# A nanobody against a Methanoplanus phosphatase domain

The binder covers a helix, two strands and the loop connecting the helix to one of them, on a phosphotyrosine protein phosphatase I domain-containing protein from Methanoplanus. This surface mixes hydrophobic side chains, charges and exposed backbone. All structures and outcomes here come from computational predictions of the interface, not from measurement.

Target sequence: MAKKRRILFICTYNSVRSQIAEAIINSRYSERFHAESAGLIPGGVDPYAISALNMRGIETLYLKSKSIGQISDRKYSLIVFLCENAYLRAEYLPVSDITECRFVSLPPGKSIDPVSAYSRLTDILINMFETDPLFN

Starting nanobody: QVQLVESGGALVQPGGSLRLSCAASGFIGSALAVRWYRQAPGKEREWVAGMNTRSGKISYEDSVKGRFTISRDDARNTVYLQMNSLKPEDTAVYYCNVLNRRFYWGQGTQVTVSS

Predicted complex (target, then binder):
Amino acid sequence: MAKKRRILFICTYNSVRSQIAEAIINSRYSERFHAESAGLIPGGVDPYAISALNMRGIETLYLKSKSIGQISDRKYSLIVFLCENAYLRAEYLPVSDITECRFVSLPPGKSIDPVSAYSRLTDILINMFETDPLFN
Amino acid sequence: QVQLVESGGALVQPGGSLRLSCAASGFIGSALAVRWYRQAPGKEREWVAGMNTRSGKISYEDSVKGRFTISRDDARNTVYLQMNSLKPEDTAVYYCNVLNRRFYWGQGTQVTVSS
């Protein structure tokens, strides 16, 4: 069987951006990747993020908000930071000499209209995964 | 490939100052972030300060705010940590870290704050 690359998505609270990214990869790109997510300060999975994913038929029941420390014994070939605070402050964790890192500038998770904002965020991430060579 | 060498660690009395340097052998100007960590004896390594190299946004761990300043000199390809009002609890090996497409670590420099 082909060996999957392991991806870690990191944001500050592991509530919206990193959860959506994890869920998309595991739903639509699972042949090549296995994704997990974590945050600096776990804030719980946002129900509007769950709704945005469910409207697209993406499984969400397994999603949990967790800290980098709770997964520090794992290793990843790719780490993607989804907010600036995360990559400025993240501890040196689950990397190897071959671990690649990337930062993606995304809209903030907070919004007065989270239904629209998280739906657009989901589409931004789907498009990024379709077009970026790192994920193809 | 980036190699990092820290320097400037010393024995200093409480209230003193030190300036740590982190010299890079590669292109540090294209880095996403530069960061400082420290590890005291018997403790886990902890984050101290970080800088976004494109925006210049800076963040500090609470116990060092107002005492430590991170900066860089692009012409010298060097990152600095200015440490003022040093306390015994600042005693540690200090590591610089560069985030480019990968994490790069130096070997560390020892800071000892003792009367």

Numbering is sequential along each chain. Each candidate carries one binder mutation and is compared with the baseline, the best design so far.

## CDR1 and CDR2 along the helix

We begin with S to Y at position 55, in CDR2, which ranks lower than the starting design. Serine hydrogen-bonds to the target's E84. With tyrosine, the binder's placement is too uncertain to read contacts, so losing that bond is only a possible explanation.

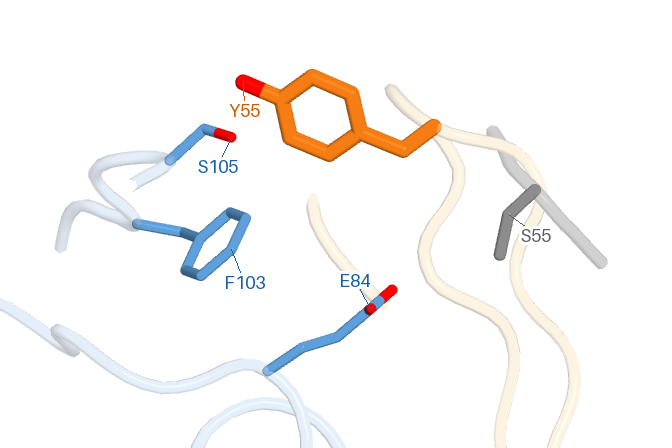
S to Y at position 55 near target E84, F103 and S105, with the old side chain gray, the new one orange and target residues blue. Only one of the repeated predictions is pictured each time, with dashes for its possible hydrogen bonds; the text follows the consensus of the predictions, so the two can differ.

L to A at position 32, in CDR1, scores far above the baseline and is carried forward. Leucine rests against the target's Y87, whereas alanine only grazes it. Less contact does not itself explain a gain, but removing bulk may let the loop settle better around the ring.

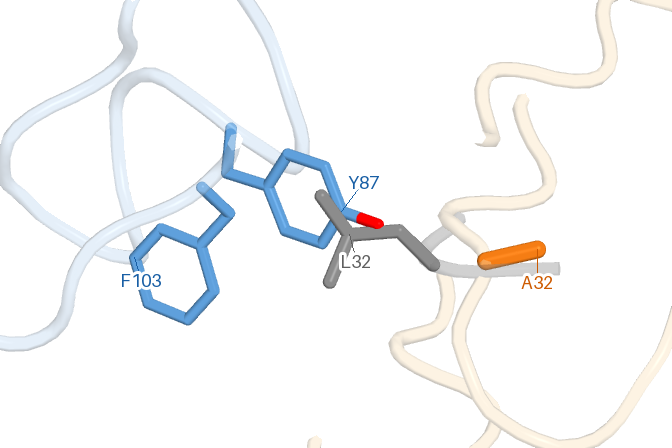
L to A at position 32, with target Y87 and F103.

K to Y at position 57, in CDR2, leaves the ranking about level, and lysine stays. Both side chains lie against the target's E84 and L88, so the ring finds no new partner. Elsewhere, binder R101 loses its salt bridge to target E100.

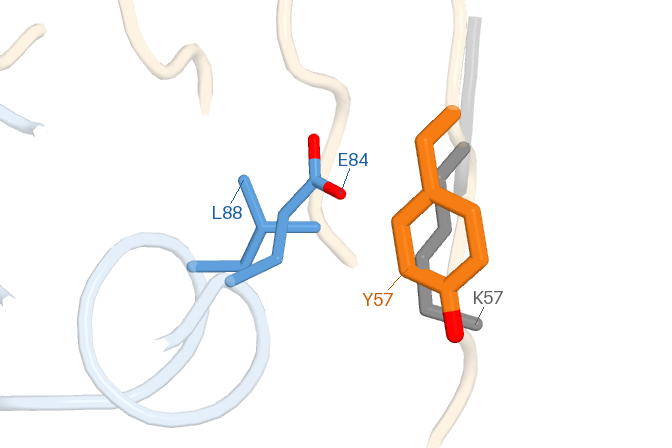
K to Y at position 57, with target E84 and L88.

## CDR3 between helix and strands

L to F at position 99 is strongly disfavored by the calculation. Leucine nestles among the target's F81, Y87 and C101, and its backbone hydrogen-bonds to Y87. Phenylalanine keeps C101 but otherwise meets L93 and V95, while binder A33 loses its backbone bond to Y87. The ring is probably too bulky for leucine's niche.

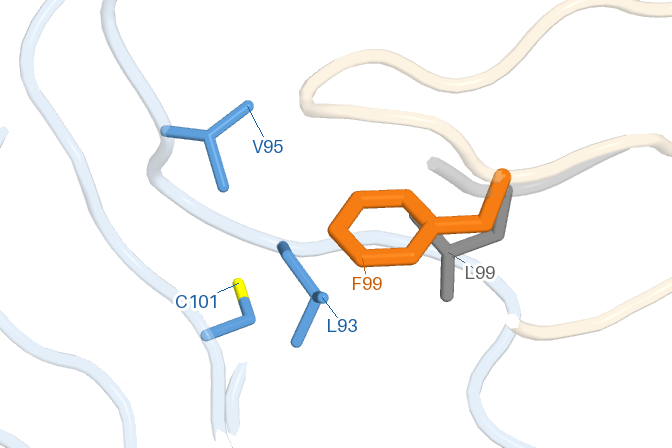
L to F at position 99, with target L93, V95 and C101 and the old binder laid onto the new pose.

L to N at position 99 also ranks far lower. Asparagine hydrogen-bonds to target Y87 and touches C101, but gives up F81. Binder A33 loses its bond to Y87, and binder R35 loses its contact with L88 and its bond to the A90 backbone. A polar amide seems a poor substitute in hydrophobic surroundings.

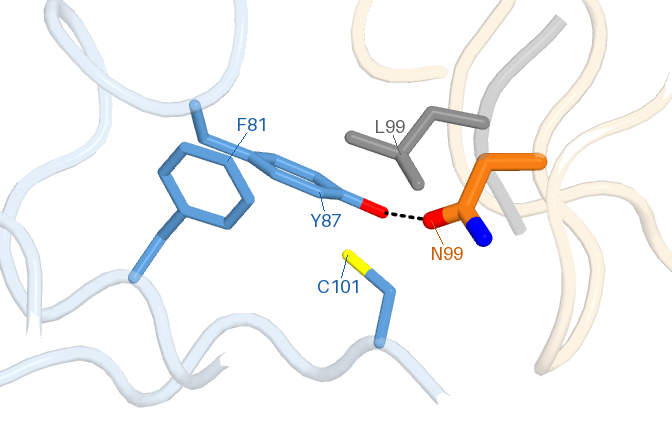
L to N at position 99, with target F81, Y87 and C101.

L to M at position 99 scores below the baseline, though less severely. Methionine reaches the same three target residues as leucine but lacks the backbone bond to Y87. Together, these candidates suggest that shape matters as well as hydrophobicity, and leucine remains.

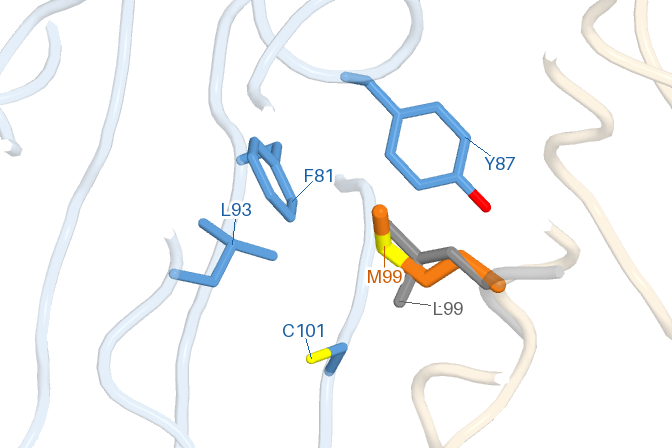
L to M at position 99, with target F81, Y87, L93 and C101.

## Around Y87 and L88

K to A at position 57 makes little difference to the ranking and is not adopted. Alanine gives up most of lysine's contact with target E84 and L88. Since tyrosine is also neutral here, those contacts apparently contribute little.

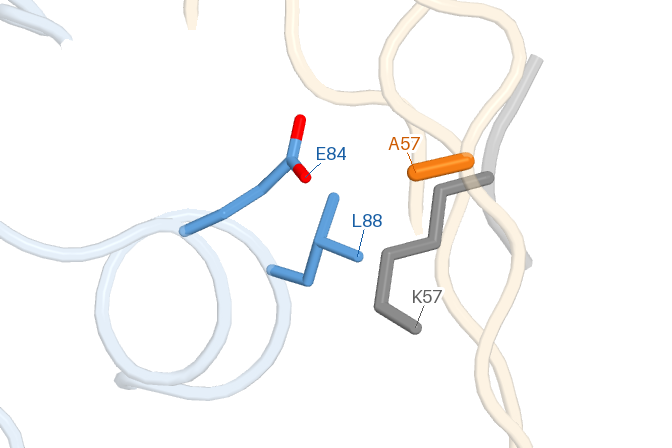
K to A at position 57, with target E84 and L88.

A to V at position 33, in CDR1, is expected to reduce affinity sharply. Alanine sits against target Y87 and bonds to it through the backbone. Valine adds contact with L88 but loses that bond, and binder L99 parts from target F81. The branched side chain probably holds the surfaces apart.

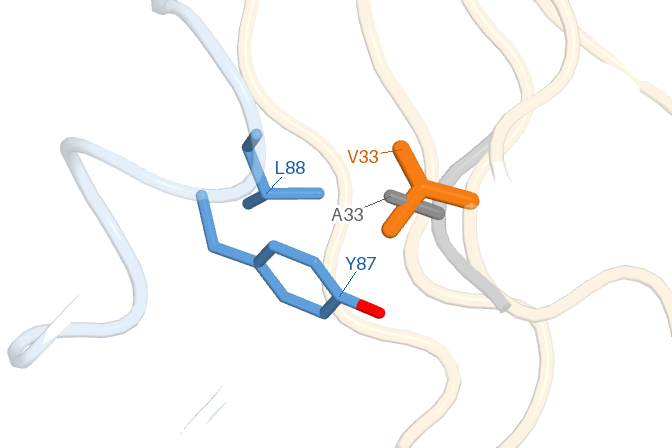
A to V at position 33, with target Y87 and L88.

## CDR3 beside V95

F to L at position 103 is favored by the calculation and joins the baseline. The binder's phenylalanine, although well surrounded in the starting design, has no consistent target contact in the current baseline. Leucine leans against target V95, suggesting that a smaller, more flexible hydrophobic group fits more readily.

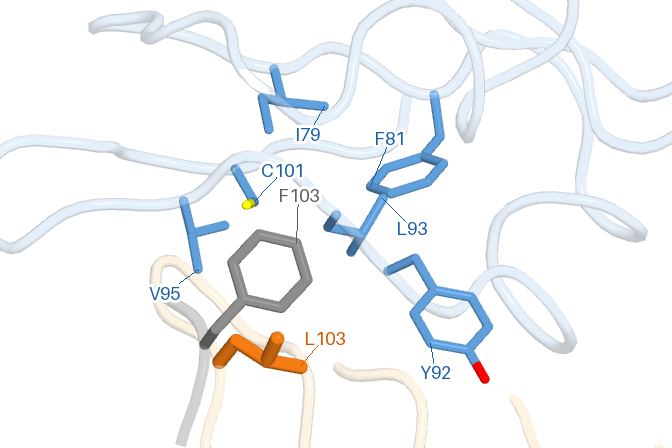
F to L at binder position 103, with target I79, F81, Y92, L93, V95 and C101.

## The helix-facing loops

G to F at position 50, in CDR2, falls far below the baseline. Glycine lies just within reach of target L88. The phenylalanine candidate has no reliably predicted placement, so a lack of room for the ring is plausible but unconfirmed.

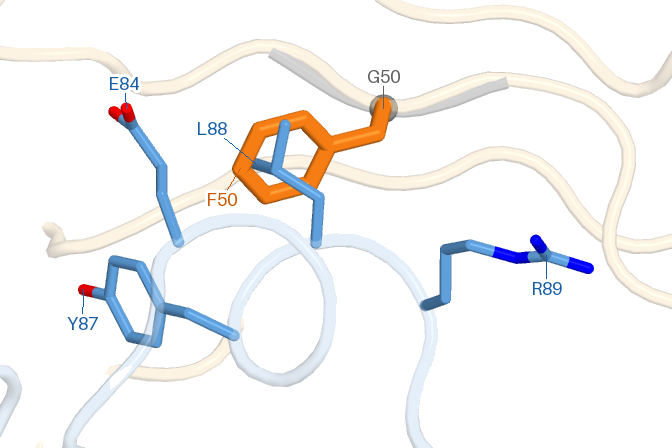
G to F at position 50, laid onto the earlier design's pose, with target E84, Y87, L88 and R89.

S to D at position 59, also in CDR2, scores about even, so serine is retained. Serine brushes target L88, and aspartate brushes N85, L88 and R89. A nearby arginine does not guarantee a salt bridge, and none forms here.

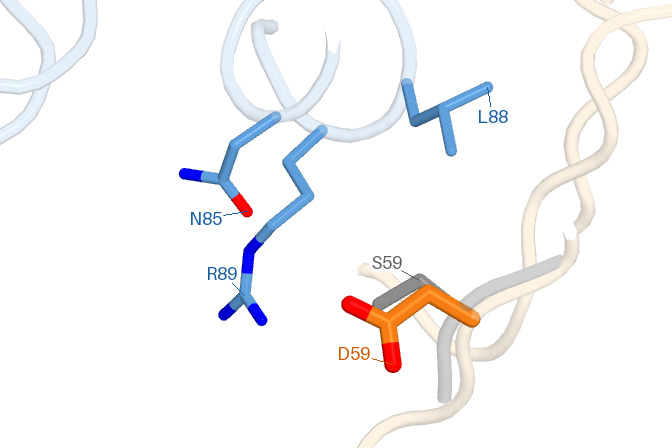
S to D at position 59, with target N85, L88 and R89.

A to Q at position 31, in CDR1, is expected to enhance affinity, and this candidate becomes the baseline. Alanine scarcely reaches target Y87, while glutamine hydrogen-bonds to it. The longer side chain, tipped with an amide, likely helps by bridging that gap.

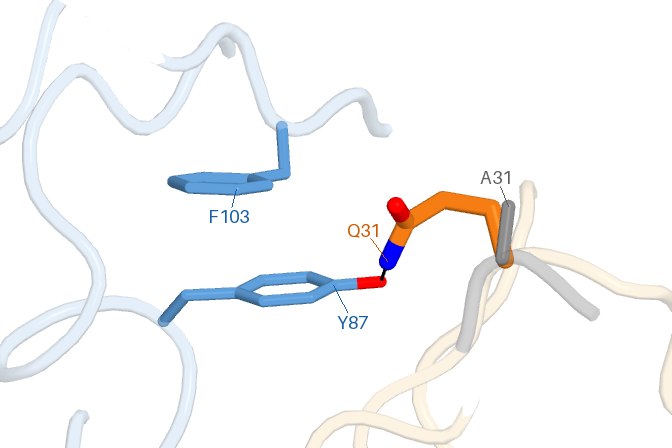
A to Q at position 31, with target Y87 and F103.

A to P at position 32 ranks lower. Both residues only skim target Y87, but binder Q31 loses its bond to that tyrosine, binder N52 loses contact with it, and the salt bridge from binder R101 to target E100 disappears. Proline's constrained backbone may reshape the loop, so being compact seems insufficient here.

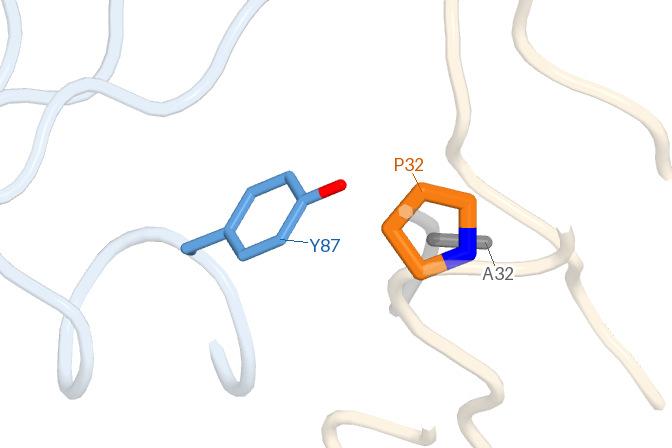
A to P at position 32, with target Y87.

N to R at position 52, in CDR2, is disfavored by the calculation. Asparagine hydrogen-bonds to target E84 and touches Y87. Arginine also reaches target L88 and F103, and both it and binder K57 form salt bridges with E84. However, binder S55 loses its bond to E84, A33 loses its bond to Y87, and Q31 now bonds to Y87 through its backbone instead of its side chain. The disturbed network appears to outweigh the new charge pairs.

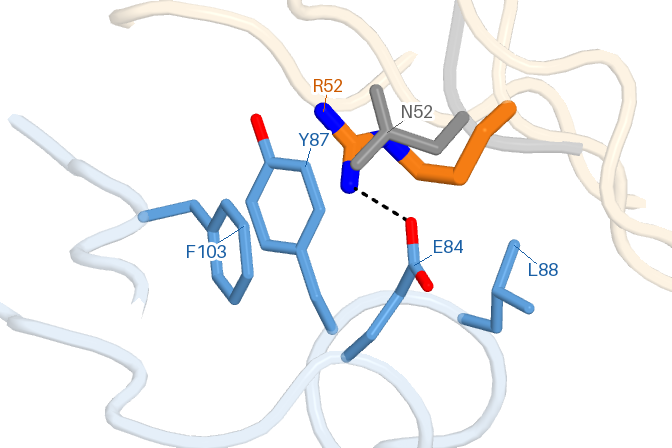
N to R at position 52, with target E84, Y87, L88 and F103.

## CDR3 along the strand edge

R to V at position 102 scores below the baseline. The binder's arginine hydrogen-bonds to the backbone of target D97 and T99. Valine's short, nonpolar side chain cannot do this and only just meets T99. Binder Q31 also loses its bond to Y87, so the cost may extend beyond the mutated site.

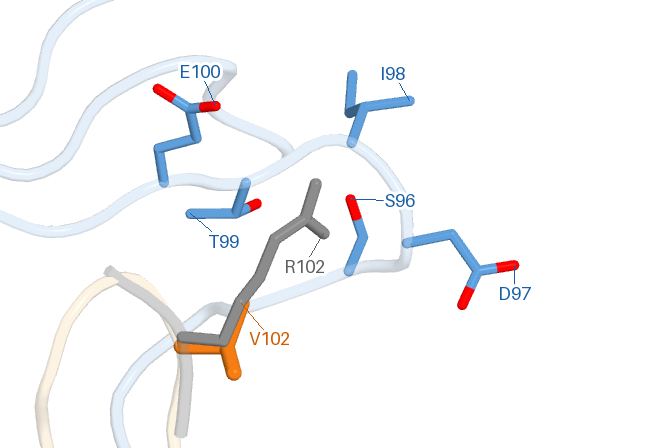
R to V at binder position 102, with target S96, D97, I98, T99 and E100.

## What the target asks of a binder

The best design combines L to A at position 32, F to L at position 103 and A to Q at position 31. It ranks far above the start, with a confidently predicted interface.

Final nanobody: QVQLVESGGALVQPGGSLRLSCAASGFIGSQAAVRWYRQAPGKEREWVAGMNTRSGKISYEDSVKGRFTISRDDARNTVYLQMNSLKPEDTAVYYCNVLNRRLYWGQGTQVTVSS

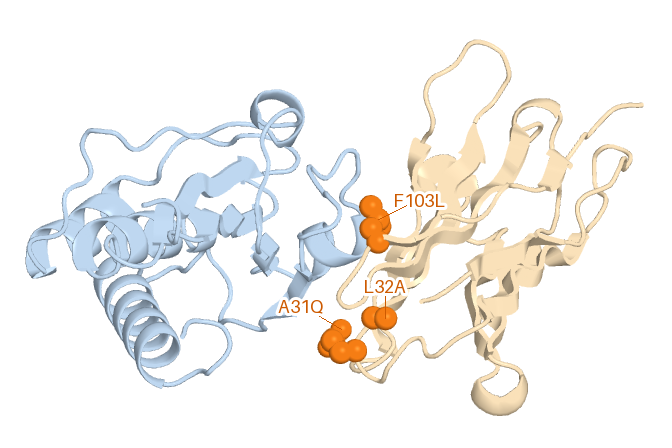
The final complex, with the target pale blue, the binder pale orange and side chains that differ from the start as orange spheres.

The predictions favor a close fit around target Y87: glutamine at binder position 31 for a hydrogen bond, alanine at 32 and 33, and leucine at 99, which also meets target F81 and C101. They favor leucine at 103 against target V95, arginine at 102 for the target backbone, and the compact polar N52 and S55 facing target E84.

Binder R35, Y37 and W47 bond to the backbone between target Y87 and A90, while binder R101 pairs with target E100 and C101, though no candidate tests these positions. Positions 57 and 59 tolerate the substitutions tried.

The calculations argue against added bulk at 32, 33, 50, 52 and 55, proline at 32, valine at 102, and aromatic, polar or unbranched replacements for leucine at 99. Extra contacts are a poor trade when they come at the expense of the hydrogen bonds around target Y87.